# Nanobody variants against Stage 0 sporulation protein A homolog

Target, Stage 0 sporulation protein A homolog: MKKKKILIVDDELKIRILLKDFLEAEGFIVLESPDGKHALDIFHESSKTIDLILLDVMIPEYDGWTVCREIRKASNVPIIMLTARGEDFDEVHGFEIGADDYVKKPIKPTALIARINALFRRINKDNLNYNGLEINDTSHIVKVNNEEVALGPKEYTLLLTLVKNEGKILSRNQLINMIWGYDYYGGTRMIDTNINRLRIKLGEKGNSITTVRGFGYKFEGQL

Starting nanobody, numbered sequentially along the chain: EVQLVESGGGLVKPGGSLRLSCAASGFSVSTRPMAWFRQAPGKEREFVSAIMIGGSTYYARSVKGRFTISRDNAKNSLYLQMNSLRAEDTAVYYCAARKRGPGAYGGRANFYWGQGTLVTVSS

Predicted structure:
Amino acid sequence: MKKKKILIVDDELKIRILLKDFLEAEGFIVLESPDGKHALDIFHESSKTIDLILLDVMIPEYDGWTVCREIRKASNVPIIMLTARGEDFDEVHGFEIGADDYVKKPIKPTALIARINALFRRINKDNLNYNGLEINDTSHIVKVNNEEVALGPKEYTLLLTLVKNEGKILSRNQLINMIWGYDYYGGTRMIDTNINRLRIKLGEKGNSITTVRGFGYKFEGQL
Amino acid sequence: EVQLVESGGGLVKPGGSLRLSCAASGFSVSTRPMAWFRQAPGKEREFVSAIMIGGSTYYARSVKGRFTISRDNAKNSLYLQMNSLRAEDTAVYYCAARKRGPGAYGGRANFYWGQGTLVTVSS
């Protein structure tokens, strides 16, 4: 399983060391920033690989609210704000800025880690990511390497069906029944046509859809 | 498909109470930040209250101490309890949920919105 990468933005070295030690012990890769300017620089360089940001509100060069706002112009990466008081929320219109959660200081590292893991579990239910293939199950938007890919309704349903059954071989008849329903009377060639169209539209990620000769198709997200 | 349907609005006297409900479908209310906004006639839509994924709650200064946001995961619903209502609380109240995944970022384009429910506070 790929290790999740977390950016810590806090100007207090002791806090960063403490959190880094706990996060690394839990198997996370940790990036650090002492201020808002470095945080934005790191984000620009690594935005596709950062899985979560811990962002202190009271940091120099750009405060945490400003950093959150700037990141949200380009990304929906999970952001947990580290705050001293809930009233800071009111002054900066915190919800509209786009943070996903707020944690009050003083920070208890084991409780923070449990919250991070719960957030990852919850977000994964709405957004599927397989090495640059992103599928939003709510909006029906598909991206390959951060570029939106236009799929027809049946192509989208086919992709989602294969992805939700990752590793399982689905026969052509199973795919017809699941996507077109039991009232479909055409031949199985339509599945092959839709698989081909889907592979082309997915570009390099089309290789994640594997043909198993004589049996059907499966999705292998590690490819 | 994501839908948010508000209810519970109506006419109430100053000092009274109302409870607004927002029924969500197409997602779980526990998996994203959710909020109430309001829009008085001739004014911009403004933030009222939010509840974050971890359960933290936040309030606009004008409503703090009088309004309480909550959610019920079993009913997949968001609530706003409004006490000590004032004439200036008169507005259409909107339920909002933050979008996840690819799409427009920043601003209110990042939200799904309900249709709104009217609250009138008048003698």
């Amino acid at each position: 399983m790929k290790k999740k990468k977390i950016l810590i933005v806090d100007d207090e070295l002791k806090i960063r060391i403490l959190l880094k030690d706990f996060l690394e012990a839990e198997g996370f890769i940790v990036l650090e920033s002492p201020d808002g300017k470095h945080a934005l620089d790191i984000f620009h360089e690594s935005s596709k690989t950062i899985d979560l940001i811990l962002l202190d509100v009271m940091i120099p060069e750009y405060d945490g609210w400003t950093v959150c706002r700037e990141i949200r112009k380009a990304s929906n990466v999970p952001i947990i704000m580290l705050t001293a008081r809930g009233e800071d929320f009111d002054e900066v219109h915190g919800f509209e800025i786009g943070a996903d959660d707020y944690v009050k200081k003083p920070i208890k590292p084991t409780a923070l880690i449990a919250r991070i893991n719960a957030l990852f579990r919850r977000i994964n239910k709405d957004n599927l990511n397989y090495n640059g293939l992103e599928i939003n199950d709510t909006s029906h938007i598909v991206k390959v390497n951060n570029e939106e890919v236009a799929l027809g309704p049946k192509e989208y349903t086919l992709l989602l069906t294969l992805v939700k059954n990752e590793g399982k071989i689905l026969s052509r008849n199973q795919l017809i029944n699941m996507i077109w329903g039991y009232d479909y009377y055409g031949g199985t060639r339509m599945i092959d046509t839709n698989i081909n169209r889907l592979r082309i539209k997915l570009g390099e990620k089309g290789n994640s859809i594997t043909t198993v000769r004589g049996f059907g198709y499966k999705f292998e997200g590690q490819l | 498909e994501v839908q948010l349907v508000e209810s519970g609005g109506g006419l109430v006297k100053p000092g009274g109470s109302l409870r607004l409900s927002c029924a969500a479908s197409g997602f779980s209310v526990s998996t994203r930040p959710m909020a109430w906004f309001r829009q008085a006639p001739g004014k911009e839509r403004e933030f009222v209250s939010a509840i974050m994924i971890g359960g933290s709650t936040y309030y606009a200064r004008s409503v703090k101490g009088r309004f309480t946001i909550s959610r019920d995961n079993a009913k997949n619903s968001l609530y706003l309890q409004m006490n000590s209502l004032r004439a200036e609380d008169t507005a259409v109240y909107y339920c909002a949920a933050r979008k996840r995944g690819p799409g427009a970022y920043g601003g209110r384009a990042n939200f799904y919105w309900g249709q709104g429910t009217l609250v009138t506070v008048s003698s």

All structures and outcomes here come from computational assessment of the interface, and none was measured in an experiment.

## The CDR1 and CDR2 loops

What does M52I, a β-branched substitution in CDR2, do to the starting design?

Result: The variant underperforms in silico, so the start remains the current lead. Met52 rests against the target's Phe95, Asp100, Asp101 and Tyr102. With isoleucine, no reliable binding arrangement is predicted, leaving no new contacts to compare. Methionine's length and flexibility may suit this surface better than a shorter, stiffer side chain.

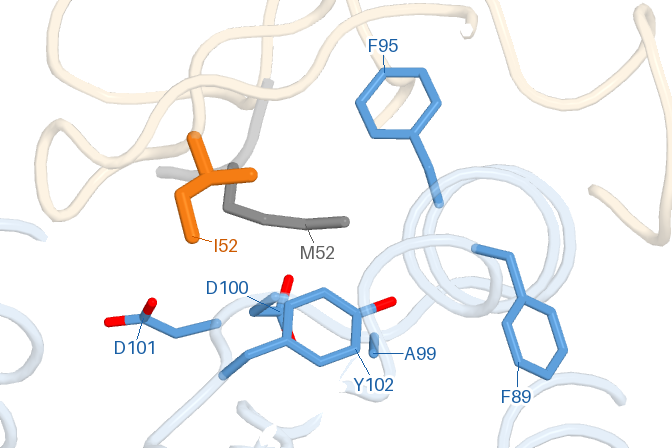
M52I near target Phe95, Asp100, Asp101 and Tyr102, with the old side chain gray, the new one orange and target residues blue. These views use one predicted model apiece and draw its polar contacts as dashes; the text goes by what most predictions agree on, which may be fewer bonds.

How does the design respond to S30D, which puts a negative charge in CDR1?

Result: It outperforms the start by a wide margin in silico and becomes the current lead. Ser30 only grazes target Arg122, whereas Asp30 forms salt bridges with both Arg122 and Lys125 on that target helix. The binder's Thr31 also gains contact with target Lys125, and its Ile53 with target Ile123. Matching an acid to this basic patch probably explains the gain.

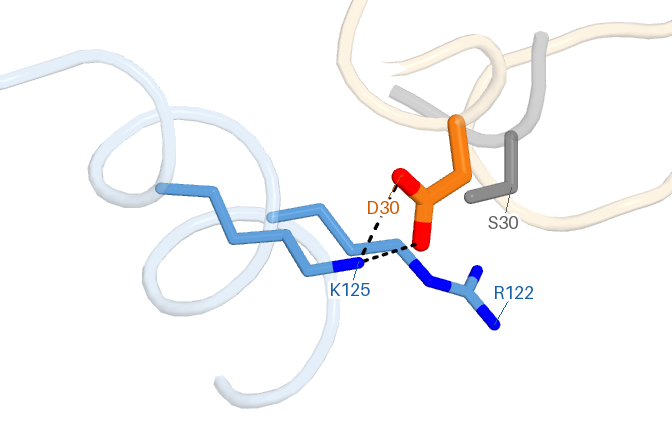
S30D beside target Arg122 and Lys125.

What happens when G54E puts a negative charge in CDR2?

Result: In silico, it falls far short of the current lead. Gly54 hydrogen-bonds through its backbone to target Asp101. Glu54 touches target Arg115 and forms a salt bridge with target Arg122, but loses that hydrogen bond and brings its own negative charge close to Asp101. The binder's Thr31, Met52 and Ile53 also lose contacts. Repulsion and crowding appear to outweigh the new bridge.

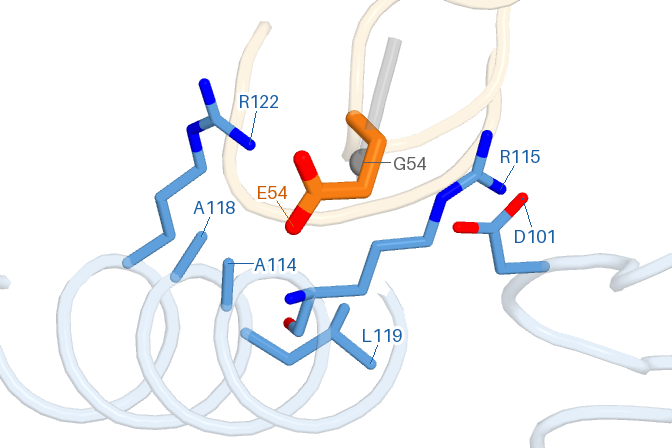
G54E among target Asp101, Arg115 and Arg122.

How does P33W, with its large aromatic ring, fare in CDR1?

Result: This substitution underperforms heavily in silico. Pro33 lies against target Phe95, while the tryptophan variant cannot be placed on the target with confidence. The indole may be too large for the space around Phe95, and losing proline may also change the loop's shape.

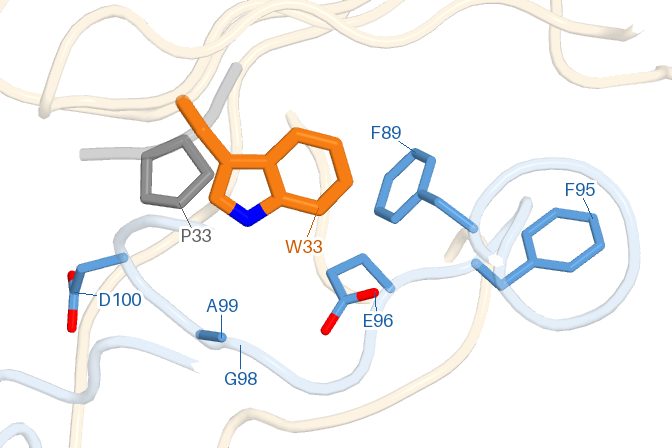
P33W near target Phe95, Gly98 and Asp100.

## CDR3 beside target Phe95 and Glu96

What follows from F111R, which trades an aromatic ring for a positive charge?

Result: The variant is level with the current lead in silico, and Phe111 stays. Both side chains contact target Phe95 and Glu96, and arginine adds a salt bridge to Glu96. The binder's Arg98 gains a hydrogen bond to the backbone of target Ala99, but its Arg108 loses a bridge to Glu96 and its Phe47 loses contact with Phe95. The gains and losses seem to cancel.

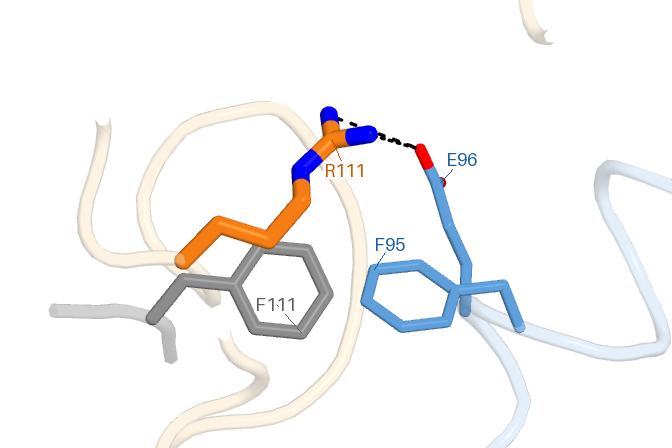
F111R beside target Phe95 and Glu96.

## CDR2 along target Asp100 to Tyr102

What is the effect of M52G, which removes the side chain altogether?

Result: It underperforms the current lead by a large margin in silico. In the lead, Met52 covers target Asp100, Asp101 and Tyr102, while glycine scarcely reaches the two aspartates. The binder's Arg100 also switches its salt bridge from target Asp100 to target Asp126. Together with M52I, this suggests that position 52 needs a long side chain to fill the space.

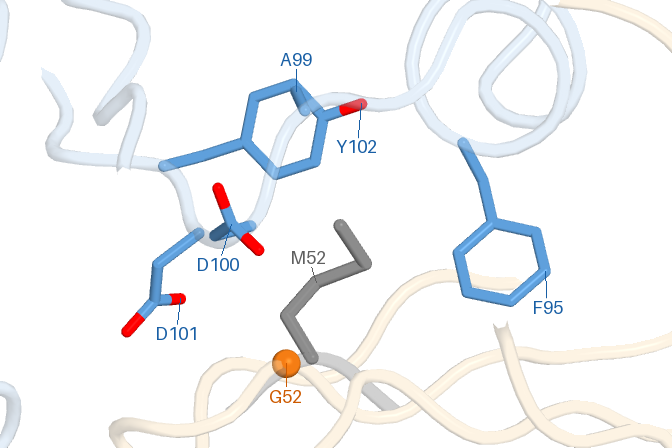
M52G near target Asp100, Asp101 and Tyr102.

How does the smaller ring of Y58H compare?

Result: The variant strongly outperforms in silico, so the current lead now carries S30D/Y58H. Tyr58 contacts target Tyr102, and His58 keeps that contact while adding target Phe89. Nearby, the backbones of binder Gly54 and Ser56 gain hydrogen bonds to target Arg115 and Asp101, respectively, although binder Arg32 loses its salt bridge to target Asp126. The compact ring may let CDR2 settle more closely.

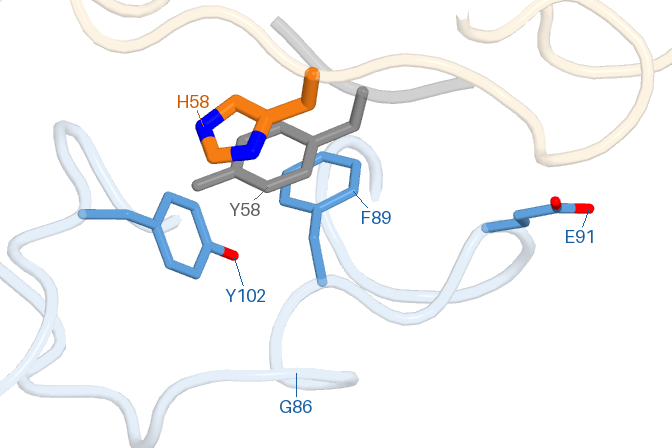
Y58H among target Phe89, Glu91 and Tyr102.

What does S56Q, a longer polar side chain, do here?

Result: Glutamine underperforms serine in silico. Ser56 hydrogen-bonds to target Asp101 through both backbone and side chain, and also to the backbone of target Tyr102. Gln56 merely leans on Tyr102. The nanobody shifts, and its Gly54 loses the bond to target Arg115. Serine's short reach seems to match the spacing between the chains.

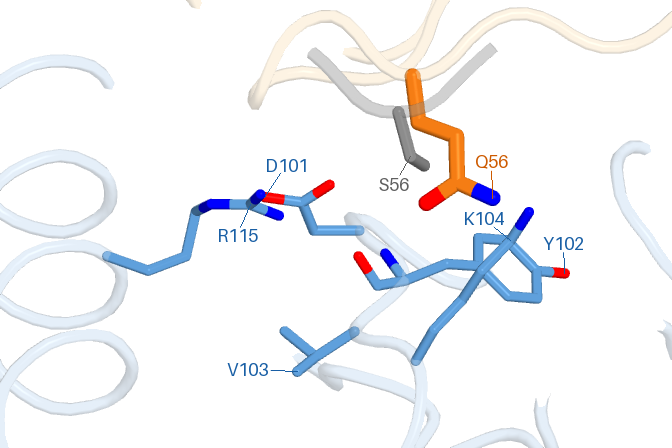
S56Q near target Asp101, Tyr102 and Arg115.

What happens when G54R introduces a positive charge near target Asp101?

Result: It underperforms severely in silico. The backbone of Gly54 bonds to target Asp101 and Arg115, but with arginine no dependable complex is predicted. Since both charges fare badly here, the likelier problem is bulk, or the loss of a backbone conformation that glycine adopts easily.

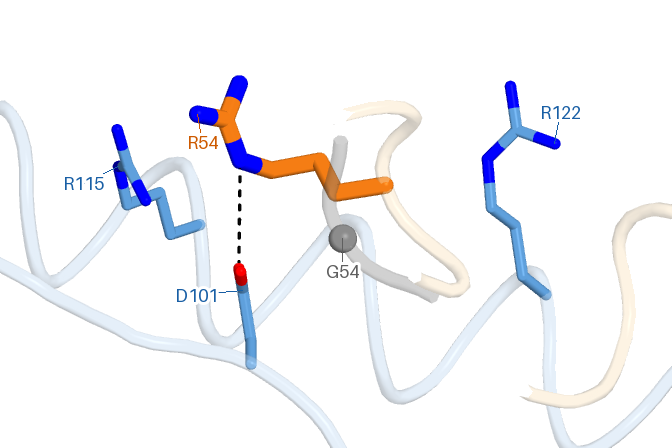
G54R among target Asp101, Arg115 and Arg122.

How does an uncharged ring fare at the same position, in G54Y?

Result: The current lead far outperforms this variant in silico. Tyr54 lies against target Arg115 and Ala118 but gives up glycine's backbone hydrogen bonds. Its neighbours suffer too: Ile53 loses its bond to target Asp100, and Ser56 loses bonds to target Asp101 and Tyr102. A large side chain here apparently disrupts the loop's close fit, whatever its charge.

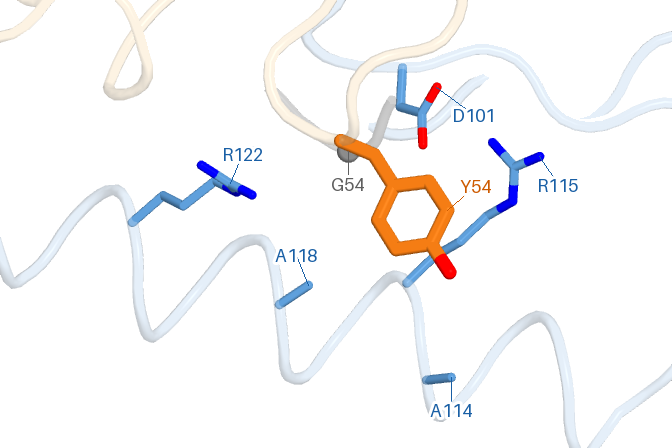
G54Y near target Asp101, Arg115 and Ala118.

What comes of S56Y, which carries the hydroxyl on an aromatic ring?

Result: The variant underperforms in silico. Tyr56 touches target Tyr102 and Lys104 but makes none of serine's hydrogen bonds, and binder Phe47 trades contact with target Phe89 for target Val92. As with glutamine, packing seems a poor replacement for short polar links.

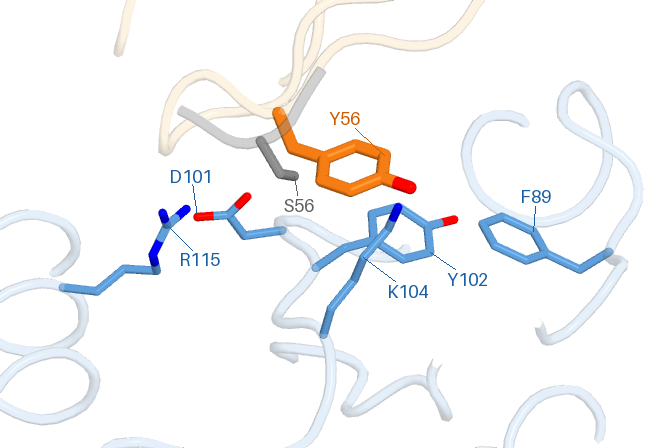
S56Y beside target Asp101, Tyr102 and Lys104.

What does I53V, a side chain shorter by one carbon, change?

Result: Performance in silico is essentially unchanged, and Ile53 is retained. Both residues nestle against target Asp100, Leu119 and Arg122, and both make backbone hydrogen bonds with Asp100 and Arg122. Isoleucine's extra carbon appears to contribute little.

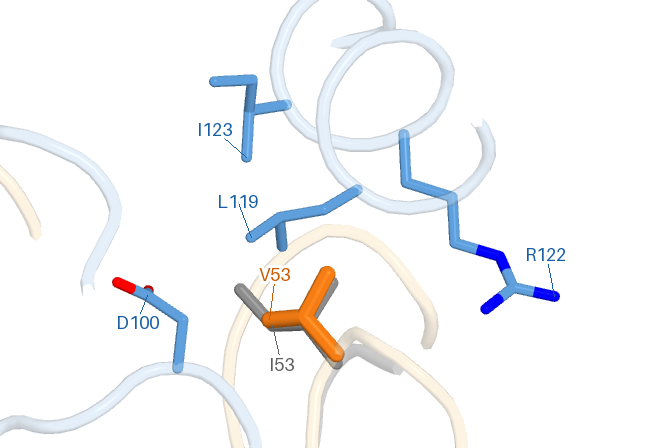
I53V among target Asp100, Leu119 and Arg122.

How does H58F, which makes the ring nonpolar, compare with the current lead?

Result: Phenylalanine underperforms histidine in silico. It keeps the contact with target Tyr102 but meets target Glu91 in place of Phe89. Binder Ser56 gains a hydrogen bond to target Arg115 as Gly54 loses its own, and framework Phe47 parts from target Phe89 and Phe95. With tyrosine and phenylalanine both behind, histidine's smaller size or its ring nitrogens may be what suits this site.

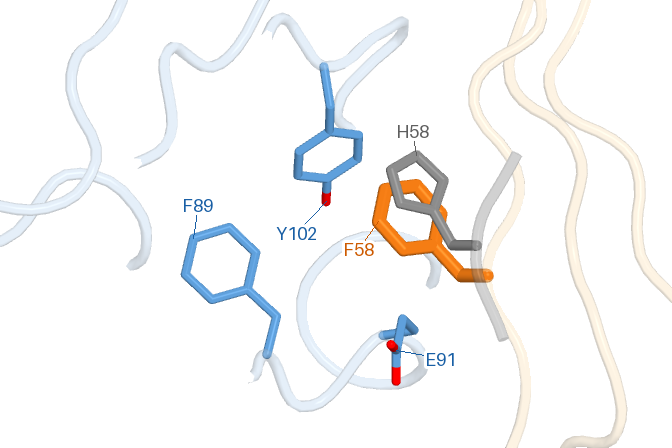
H58F among target Phe89, Glu91 and Tyr102.

## The CDR3 backbone and the CDR2 edge

What is the effect of K99P, which restricts the backbone of CDR3?

Result: It outperforms in silico, making S30D/Y58H/K99P the current lead. Neither lysine nor proline touches the target consistently, so direct contacts do not explain this. Elsewhere, binder Arg98 gains a hydrogen bond to the backbone of target Phe95 and no longer sits near the like charge of target Arg72. Binder Arg32 regains its bridge to target Asp126, and binder Gly54 pairs backbone to backbone with target Asp100. Proline may act indirectly by shaping the loop.

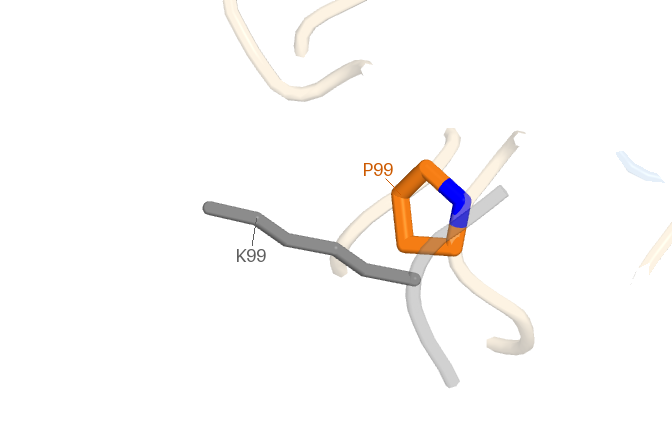
K99P, with no target residue near enough to be drawn.

How does S56Q behave with Pro99 in place?

Result: This time it underperforms by a wide margin in silico. Gln56 exchanges serine's hydrogen bonds to target Asp101 for contact with target Tyr102, and the nanobody again moves. Its Met52 leaves target Phe95, its Ile53 leaves target Leu119, and its Gly54 bonds to target Asp101 instead of Asp100. The longer side chain seems to unseat much of CDR2.

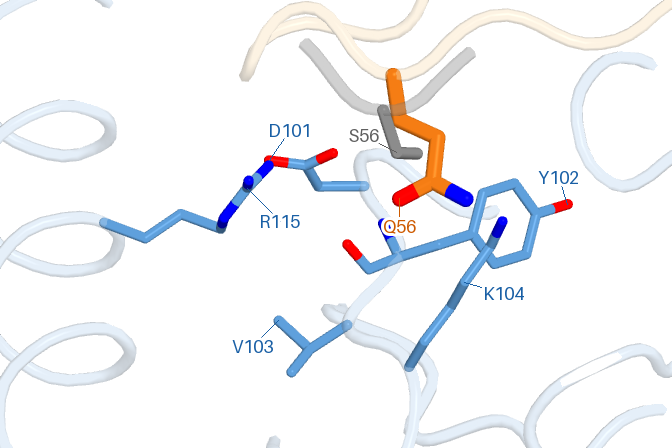
S56Q beside target Asp101, Tyr102 and Lys104.

## The whole interface

The best design overall is S30D/Y58H/K99P, which far outperforms the start in silico and has a confidently predicted interface.

Its sequence: EVQLVESGGGLVKPGGSLRLSCAASGFSVDTRPMAWFRQAPGKEREFVSAIMIGGSTHYARSVKGRFTISRDNAKNSLYLQMNSLRAEDTAVYYCAARPRGPGAYGGRANFYWGQGTLVTVSS

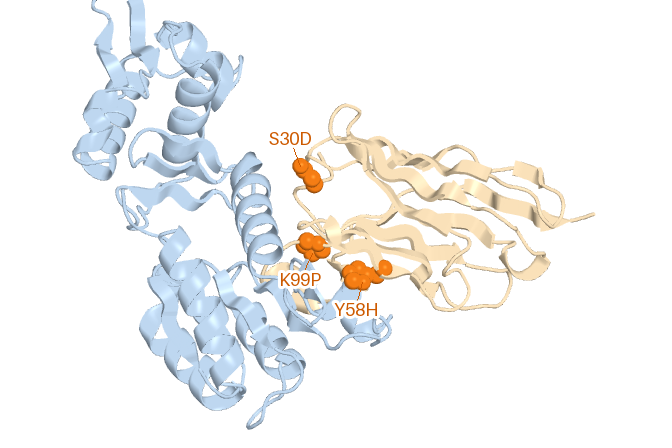
The final complex, with the target pale blue, the binder pale orange and the side chains that differ from the start as orange spheres.

The predictions favor a binder that surrounds target Phe95 with nonpolar side chains, here Pro33, Ala35, Phe37, Phe47, Ala50, Met52 and Phe111, although arginine serves about equally at 111. Around this core they favor complementary charges, notably an acid at binder position 30 facing target Arg122 and Lys125. The binder's Arg32, Arg61, Arg100 and Arg108 pair with target Asp126, Asp88, Asp100 and Glu96, respectively, though no variant tests them directly.

In CDR2, the predictions favor a close, hydrogen-bonded fit along target Asp100 to Tyr102. That means long, flexible methionine at 52, isoleucine or valine at 53, glycine at 54, small polar serine at 56 and compact histidine at 58. In CDR3, proline is preferred to lysine at 99.

The substitutions to avoid are bulky residues at binder positions 33, 54 and 56, shorter ones at 52 and six-membered rings at 58. In these models, an added salt bridge or packing contact does not repay disturbing the hydrogen bonds that seat CDR2 against the target.